Interviewer: The target is a flavodoxin-like domain-containing protein from Nitrososphaera.

Target sequence: MKAIVLFDTLFGNTEKIAHSVTKGLQKAGVEAECVNIRAANVEKLHEYDLLALGAPTQYFTASKSMKDFLDRMVELDLKGRCSFAFDTKLDSFMAGSGAKFIEKRLRESGLDIIRKRGSALVIGQKQKEAKKDTLSNATGKVVLKEGMENQFEAIGEELGELLQTSKRKVVGV

Starting minibinder: GFLARYNAIEAEYKEAGGDPAKIAVVMAKLKQLMADIDEDLEITEEMFETQVRIKKLTLKIRSQ

Predicted structure:
């Protein structure tokens, strides 16, 4: 069983989450790699049994780069492969969900959503210790909320178990 | 739809007259509306417009 975790990232937070998912998949015994979509070989996506895709949420939706990547995936015959969508988003009910967009596009491309999408929460670096550095906080820099990497490592392990159970379930039915 | 639900909530906000209890109800409704949009299977321009409006009203309330 092979998995690829594909990510787009702005501040490195989505990359950290993608690595956490990859680590969890590997703990479950899945051969997994983590690749920035800018370096991904779209022609080789057929080689994977699970495709996990993650991007930062921007203005209620996925990043433009991830949307463009998803458009290219429609041209590929990936039907029936397992998939999972995730995002990084502000810890606010107002943030919307880029993962919702990713998940819908994966479903439209015929991929099987083996687990409901996940969101890793980020918070602004407008900490009290950063008062003197208010201009950098005004640039919208964000960091992962504590515990998000551990949570997504556990999700990665769950994905690996679901992927292996999916194969056994098909055989046993 | 979603935009119509937002418009009803905005009307409630305007009628609240700054009453903290009524504004708390408005905030709860905005949160639920956003949650319902996030859980819907579709992605539409109406949803996007509604999300923008929810954010703007929420920030306005919090600045008061």
């Amino acid at each position: 069983m092979k998995a690829i975790v594909l990510f787009d990232t702005l501040f490195g937070n989505t990359e950290k989450i993608a690595h956490s998912v990859t680590k969890g998949l590997q703990k479950a015994g899945v051969e997994a790699e983590c690749v920035n979509i800018r370096a991904a070989n779209v022609e080789k996506l057929h080689e994977y049994d699970l495709l996990a895709l993650g991007a930062p949420t921007q203005y209620f939706t996925a990043s433009k780069s991830m949307k463009d990547f998803l458009d290219r995936m429609v041209e590929l015959d990936l039907k029936g492969r397992c998939s999972f969508a995730f995002d990084t988003k502000l810890d606010s009910f107002m943030a919307g969900s880029g993962a919702k967009f990713i998940e819908k596009r994966l479903r439209e491309s015929g991929l099987d959503i083996i687990r409901k999408r996940g969101s890793a929460l980020v918070i602004g670096q407008k900490q009290k210790e950063a008062k003197k550095d208010t201009l950098s906080n005004a640039t919208g820099k964000v960091v992962l909320k504590e515990g998000m990497e551990n949570q997504f490592e556990a999700i990665g392990e769950e994905l690996g178990e679901l992927l292996q159970t999916s194969k056994r379930k098909v055989v046993g039915v | 739809g979603f935009l119509a639900r937002y418009n009803a909530i905005e009307a409630e906000y305007k009628e609240a007259g700054g009453d903290p209890a009524k504004i708390a109800v408005v905030m709860a409704k905005l949160k639920q509306l956003m949650a319902d949009i996030d859980e819907d299977l579709e992605i539409t321009e109406e949803m996007f417009e509604t999300q923008v409006r929810i954010k703007k009203l929420t920030l306005k309330i919090r600045s008061q």

Designer: All structures and effects on binding here are computed predictions, not measurements.

Interviewer: The first round changes the binder's K to L at position 31, M to R at position 47 and K to H at position 55. Will that let it engage the target more strongly?

Designer: No, far less strongly, by prediction, so the starting design remains the running best. There, K31 in the binder's second helix rests against target F93. In its third helix, M47 grazes target K100, and K55 lies against target F60 and M94. The variant has no reliable modelled placement, and no single edit can be blamed.

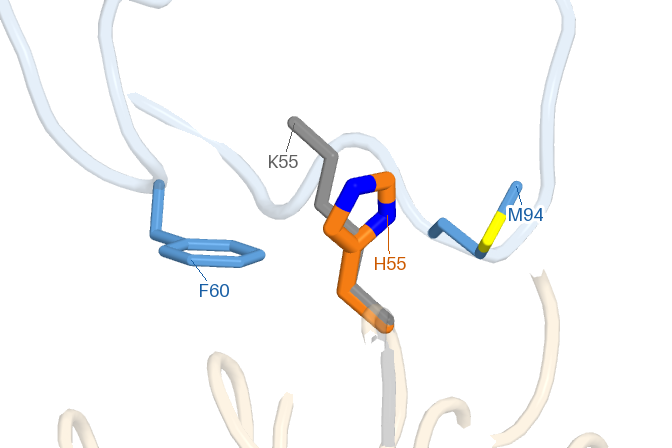
K to H at position 55 is overlaid on the earlier pose, with the old side chain gray, the new one orange and target F60 and M94 blue. Here and below, any dashes link polar atoms that lie close in one sampled model; only those that persist from model to model count as bonds in the text.

Interviewer: Should D to L at position 38 bind worse than the running best?

Designer: Yes, it is predicted to bind far worse. Binder D38, in the second helix, makes a backbone hydrogen bond with target R117. Leucine removes a negative charge near several basic target residues, which may be costly in this version of the binder, but its own contacts are uncertain.

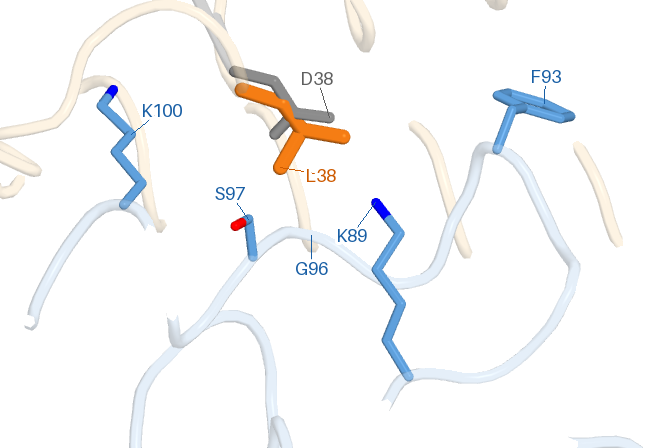
D to L at position 38 is overlaid on the earlier pose near target K89, G96 and K100.

Interviewer: Suppose Q to W at position 51 were present. Would this become a poorer binder?

Designer: Yes, a much poorer one in the prediction. Binder Q51, in the third helix, sits against F60 in a target loop. An aromatic pairing might seem attractive, but no dependable complex emerges. Tryptophan may be too large for a spot where binder F48, V52 and K55 already surround that ring.

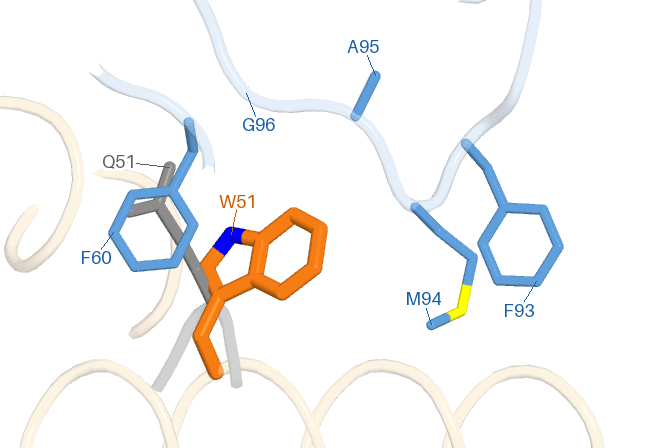
Q to W at position 51 is shown with target F60, F93 and M94.

Interviewer: How would you classify M to Q at position 47: affinity-enhancing, affinity-reducing or neutral?

Designer: Affinity-enhancing, as computed, and it becomes the running best. Both methionine and glutamine only brush target K100, so the contacts at this stage don't explain the gain. A polar amide is plausibly a better neighbour for a charged lysine.

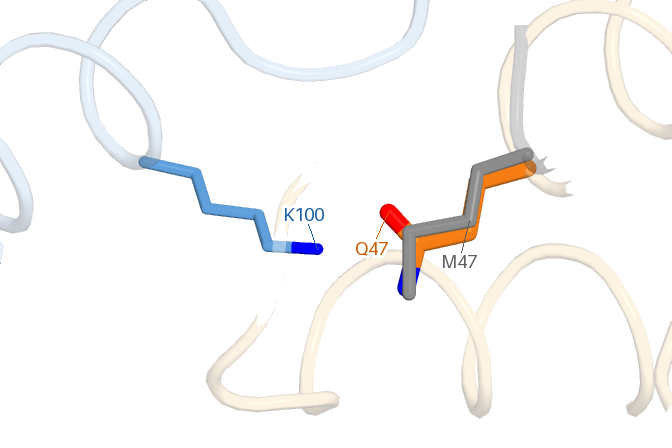
M to Q at position 47 is shown beside target K100.

Interviewer: True or false: L to R at position 41 would boost affinity.

Designer: False; predicted affinity drops sharply. Binder L41, in the loop between the second and third helices, lightly touches target K104. With arginine, the binder finds no clear seat. I suspect the added positive charge is unwelcome near target K100 and K104.

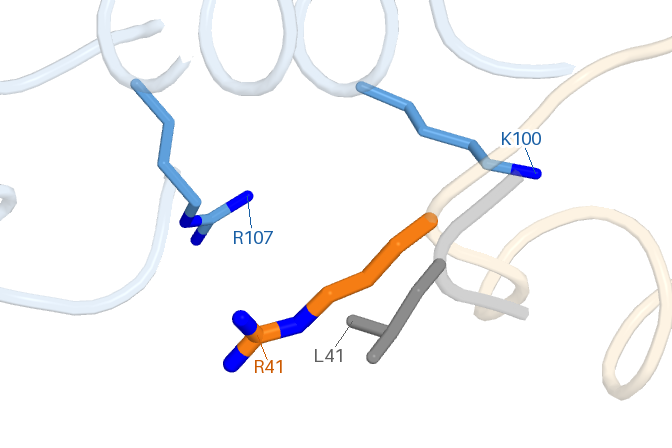
L to R at position 41 is overlaid on the earlier pose near target K100 and R107.

Interviewer: Is binding diminished with E to W at position 39?

Designer: Yes, modelled binding is greatly diminished. Binder E39, at the end of the second helix, forms a salt bridge with target K116. Tryptophan cannot supply that charge pairing, and the variant's placement is unresolved. Lost charge, added bulk or both could be responsible.

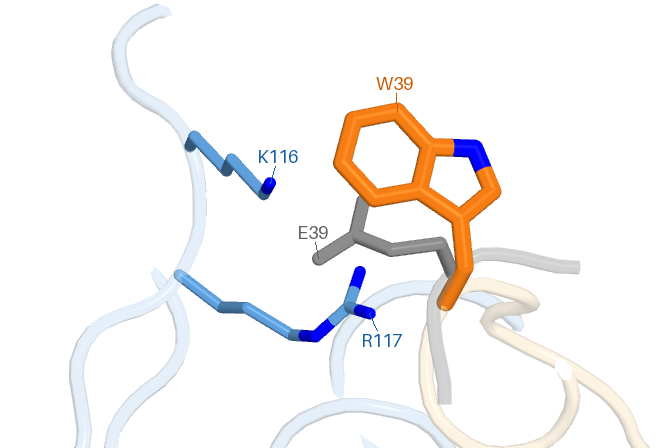
E to W at position 39 is overlaid on the earlier pose beside target K116 and R117.

Interviewer: Will D to E at position 38 let the binder engage more strongly?

Designer: No, it is expected to engage far less strongly. In the running best, binder D38 has both a backbone hydrogen bond and a salt bridge with target R117. Glutamate keeps the charge, yet gives no trustworthy arrangement. Its extra methylene may fit poorly, suggesting that charge alone is not enough here.

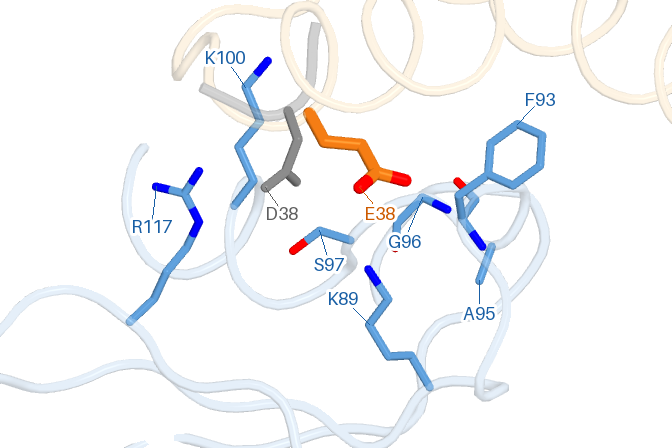
D to E at position 38 is overlaid on the earlier pose near target G96, K100 and R117.

Interviewer: Take K to I at position 31, Q to H at position 47 and R to G at position 62. Should that variant bind worse than the running best?

Designer: Yes, far worse, according to the prediction. Beforehand, binder K31 leans on target F93, Q47 skims target K100, and R62, late in the third helix, just reaches target F93 and M94. The new contacts can't be read reliably, and this round doesn't separate the three effects.

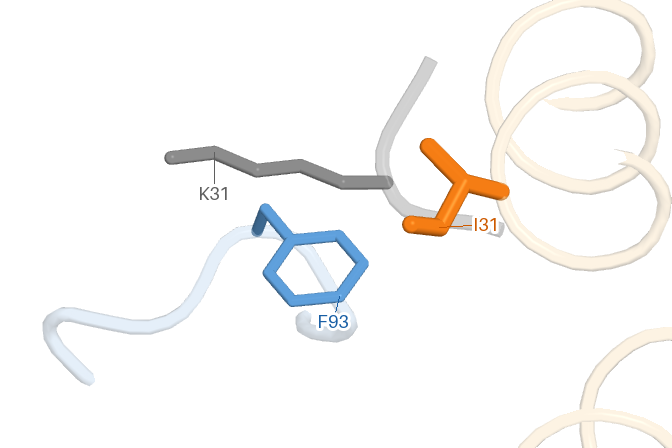
K to I at position 31 is shown with target F93.

Interviewer: Suppose we had E to W at position 42. Would the binder be poorer?

Designer: Yes, its computed binding is much poorer. E42, in the binder's loop, makes a backbone hydrogen bond with target K100 and a salt bridge with target K104. The tryptophan variant has no settled position on the target. Losing the acid, or distorting the loop with a large ring, could undo that attachment.

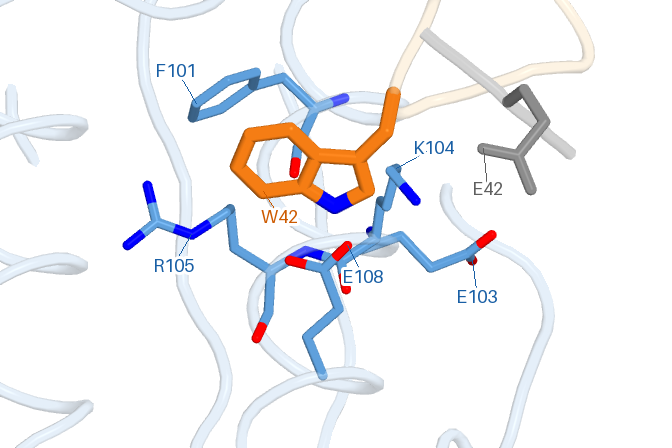
E to W at position 42 is overlaid on the earlier pose near target F101, K104 and R105.

Interviewer: Is R to E at position 62 affinity-enhancing, affinity-reducing or neutral?

Designer: It is predicted to enhance affinity, and joins Q47 in the running best. Arginine has glancing contact with target F93 and M94, and glutamate only with M94, so direct contacts don't account for it. A more negative binder may better complement this lysine-rich site.

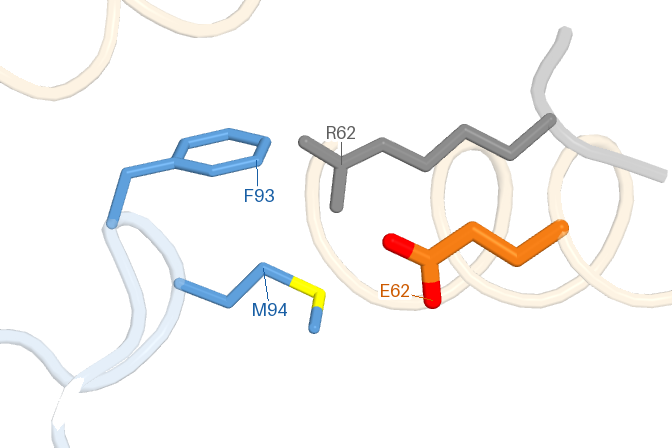
R to E at position 62 is shown with target F93 and M94.

Interviewer: True or false: E to D at position 45 would raise affinity.

Designer: False; expected affinity stays about level, and E45 is kept. Neither side chain at this third-helix position makes lasting contact with the target, and the charge is unchanged, which probably explains the indifference.

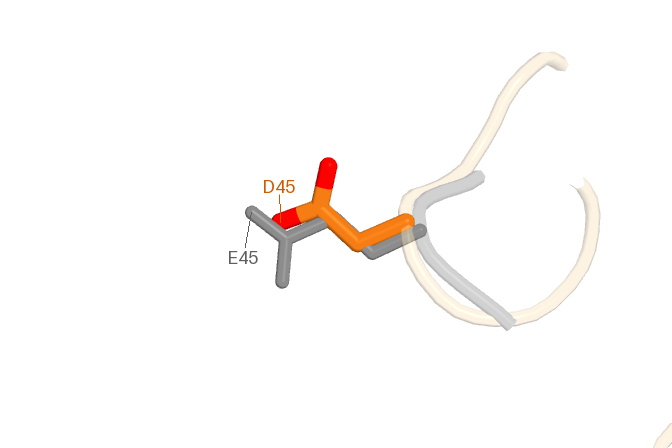
E to D at position 45 is shown, with no target residue close enough to draw.

Interviewer: Does K to R at position 31 diminish binding?

Designer: No, predicted binding is about the same, so K31 stays. Arginine lies against target F93 as lysine does. Both offer a long, flexible stalk with a charged tip, and either seems adequate beside this ring.

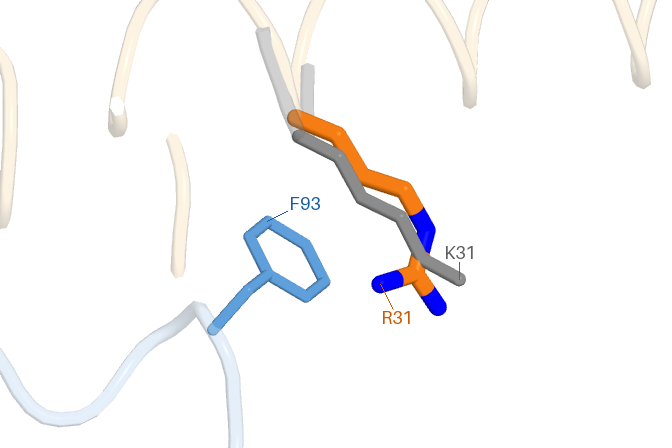
K to R at position 31 is shown beside target F93.

Interviewer: Will D to L at position 38, L to D at position 41 and T to G at position 58 together strengthen engagement?

Designer: Yes, modelled binding is stronger, and all three enter the running best. Binder L38 gives up the salt bridge with target R117, keeps the backbone hydrogen bond and settles against target G96. Binder D41, like the leucine before it, only grazes target K104. In the third helix, T58 rests on target F93 and M94, whereas G58 merely brushes M94. Meanwhile, binder L30 and I54 gain contact with target F93.

Leucine at 38 fares badly alone in the starting design, so context matters. Perhaps D41 restores negative charge near the target's lysines, while G58 makes room around target F93. The carried edits at 47 and 62 could also contribute, so no one edit earns the credit.

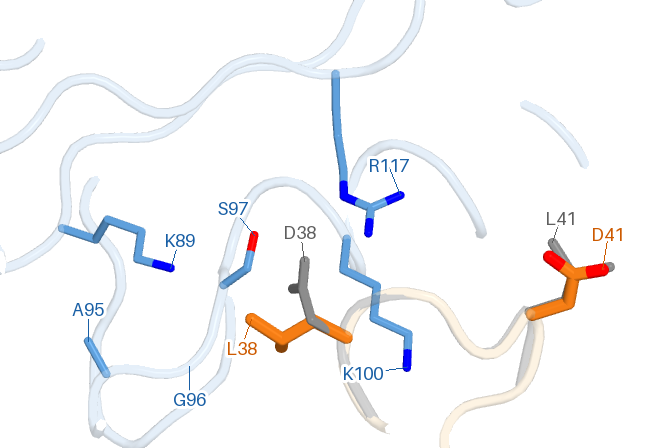
D to L at position 38 and L to D at position 41 are shown with target G96, K100 and R117.

Interviewer: Consider I to A at position 37, L to Y at position 38 and K to R at position 55. Should this bind worse than the running best?

Designer: Yes, the prediction is far worse, with no credible docked arrangement. In the running best, binder I37 in the second helix has a backbone hydrogen bond with target K100, L38 meets target G96 and R117, and K55 lies along target F60 and M94. Alanine may remove support for the helix end, and the larger side chains may crowd the interface, but these effects can't be separated.

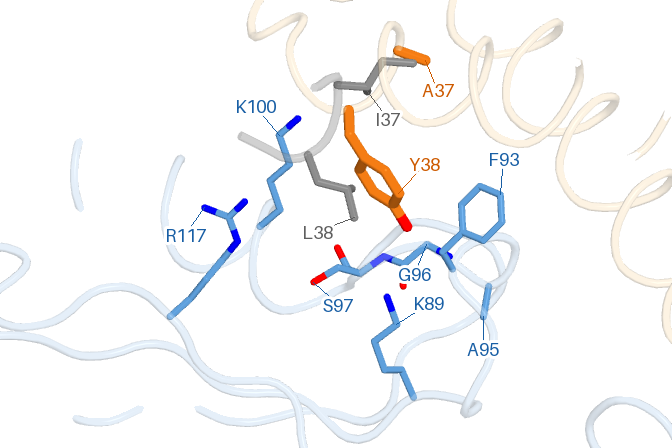
L to Y at position 38 and I to A at position 37 are shown with target G96, K100 and R117.

Interviewer: Suppose K to I at position 31 came alone. Would that make a poorer binder?

Designer: Yes, a far poorer one, as modelled. Lysine contacts target F93, while isoleucine leaves the binding geometry in doubt. Since arginine is tolerated, this position may need reach, flexibility or a charged tip. That fits the earlier losses involving leucine or isoleucine here, though those include other edits.

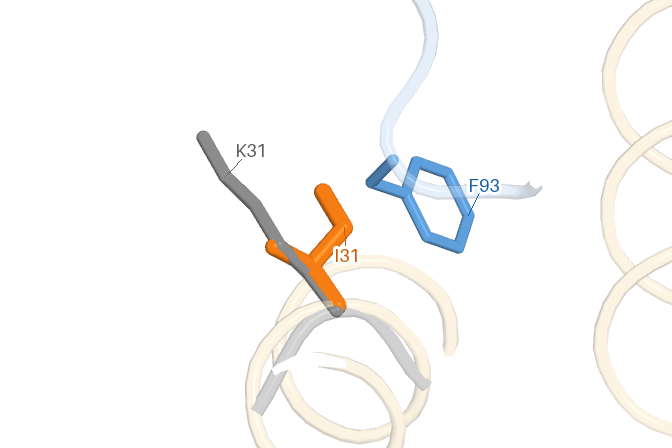
K to I at position 31 is overlaid on the earlier pose beside target F93.

Interviewer: Would you class M to F at position 27 as enhancing, reducing or neutral for affinity?

Designer: Neutral, by prediction, so M27 stays. Both side chains nestle against target F93 from the binder's second helix. Hydrophobic contact seems sufficient, with no evident bonus for a ring.

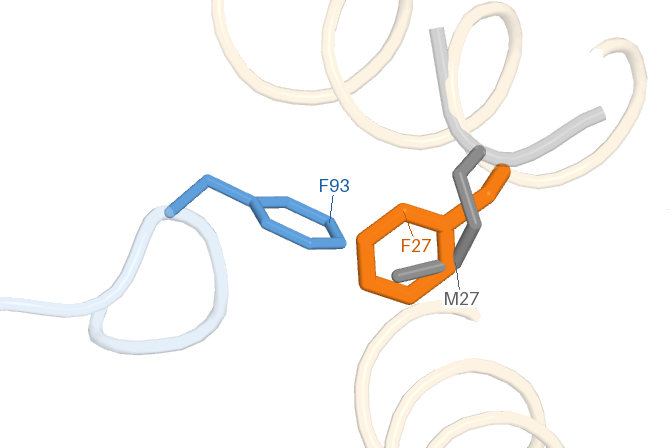
M to F at position 27 is shown with target F93.

Interviewer: Which design comes out best overall?

Designer: The one carrying L38, D41, Q47, G58 and E62. It is predicted to bind far better than the start, with a well-defined interface in which binder Q47 now hydrogen-bonds to target K100.

Its sequence is: GFLARYNAIEAEYKEAGGDPAKIAVVMAKLKQLMADILEDDEITEEQFETQVRIKKLGLKIESQ

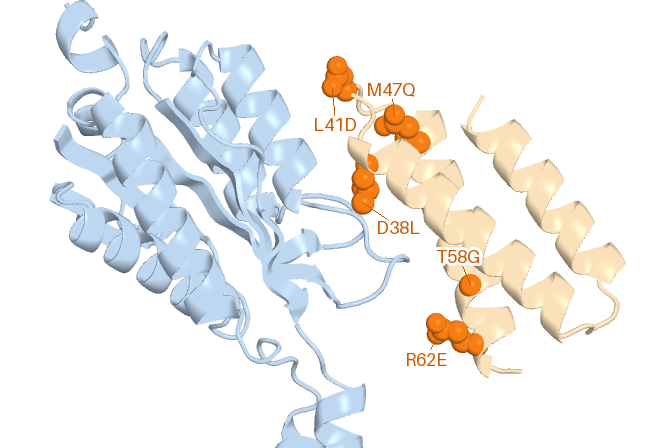
The final complex is shown with the target pale blue, the binder pale orange and side chains that differ from the start as orange spheres.

Interviewer: What does this target want from a binder?

Designer: The predictions favor close packing around its hydrophobic loop residues. Binder M27, L30, K31, M34 and I54 surround target F93; binder M34, K55 and L59 meet target M94; and binder F48, Q51, V52 and K55 cover target F60. Position 27 accepts methionine or phenylalanine, while 31 suits a long lysine or arginine.

They also favor acidic and polar partners for the target's basic patch. Binder E39 pairs with target K116, E42 with target K104, and Q47 with target K100. Binder I37, D40 and E42 hold that same K100 through backbone hydrogen bonds, and I43 lies against target K100, F101 and K104. Leucine at 38 is favored in the company of D41 and G58, and glutamate is preferred to arginine at the peripheral position 62.

The predictions argue against tryptophan at 39, 42 or 51, arginine at 41, isoleucine at 31 and glutamate at 38. An edit disfavored alone can still belong in a favorable combination.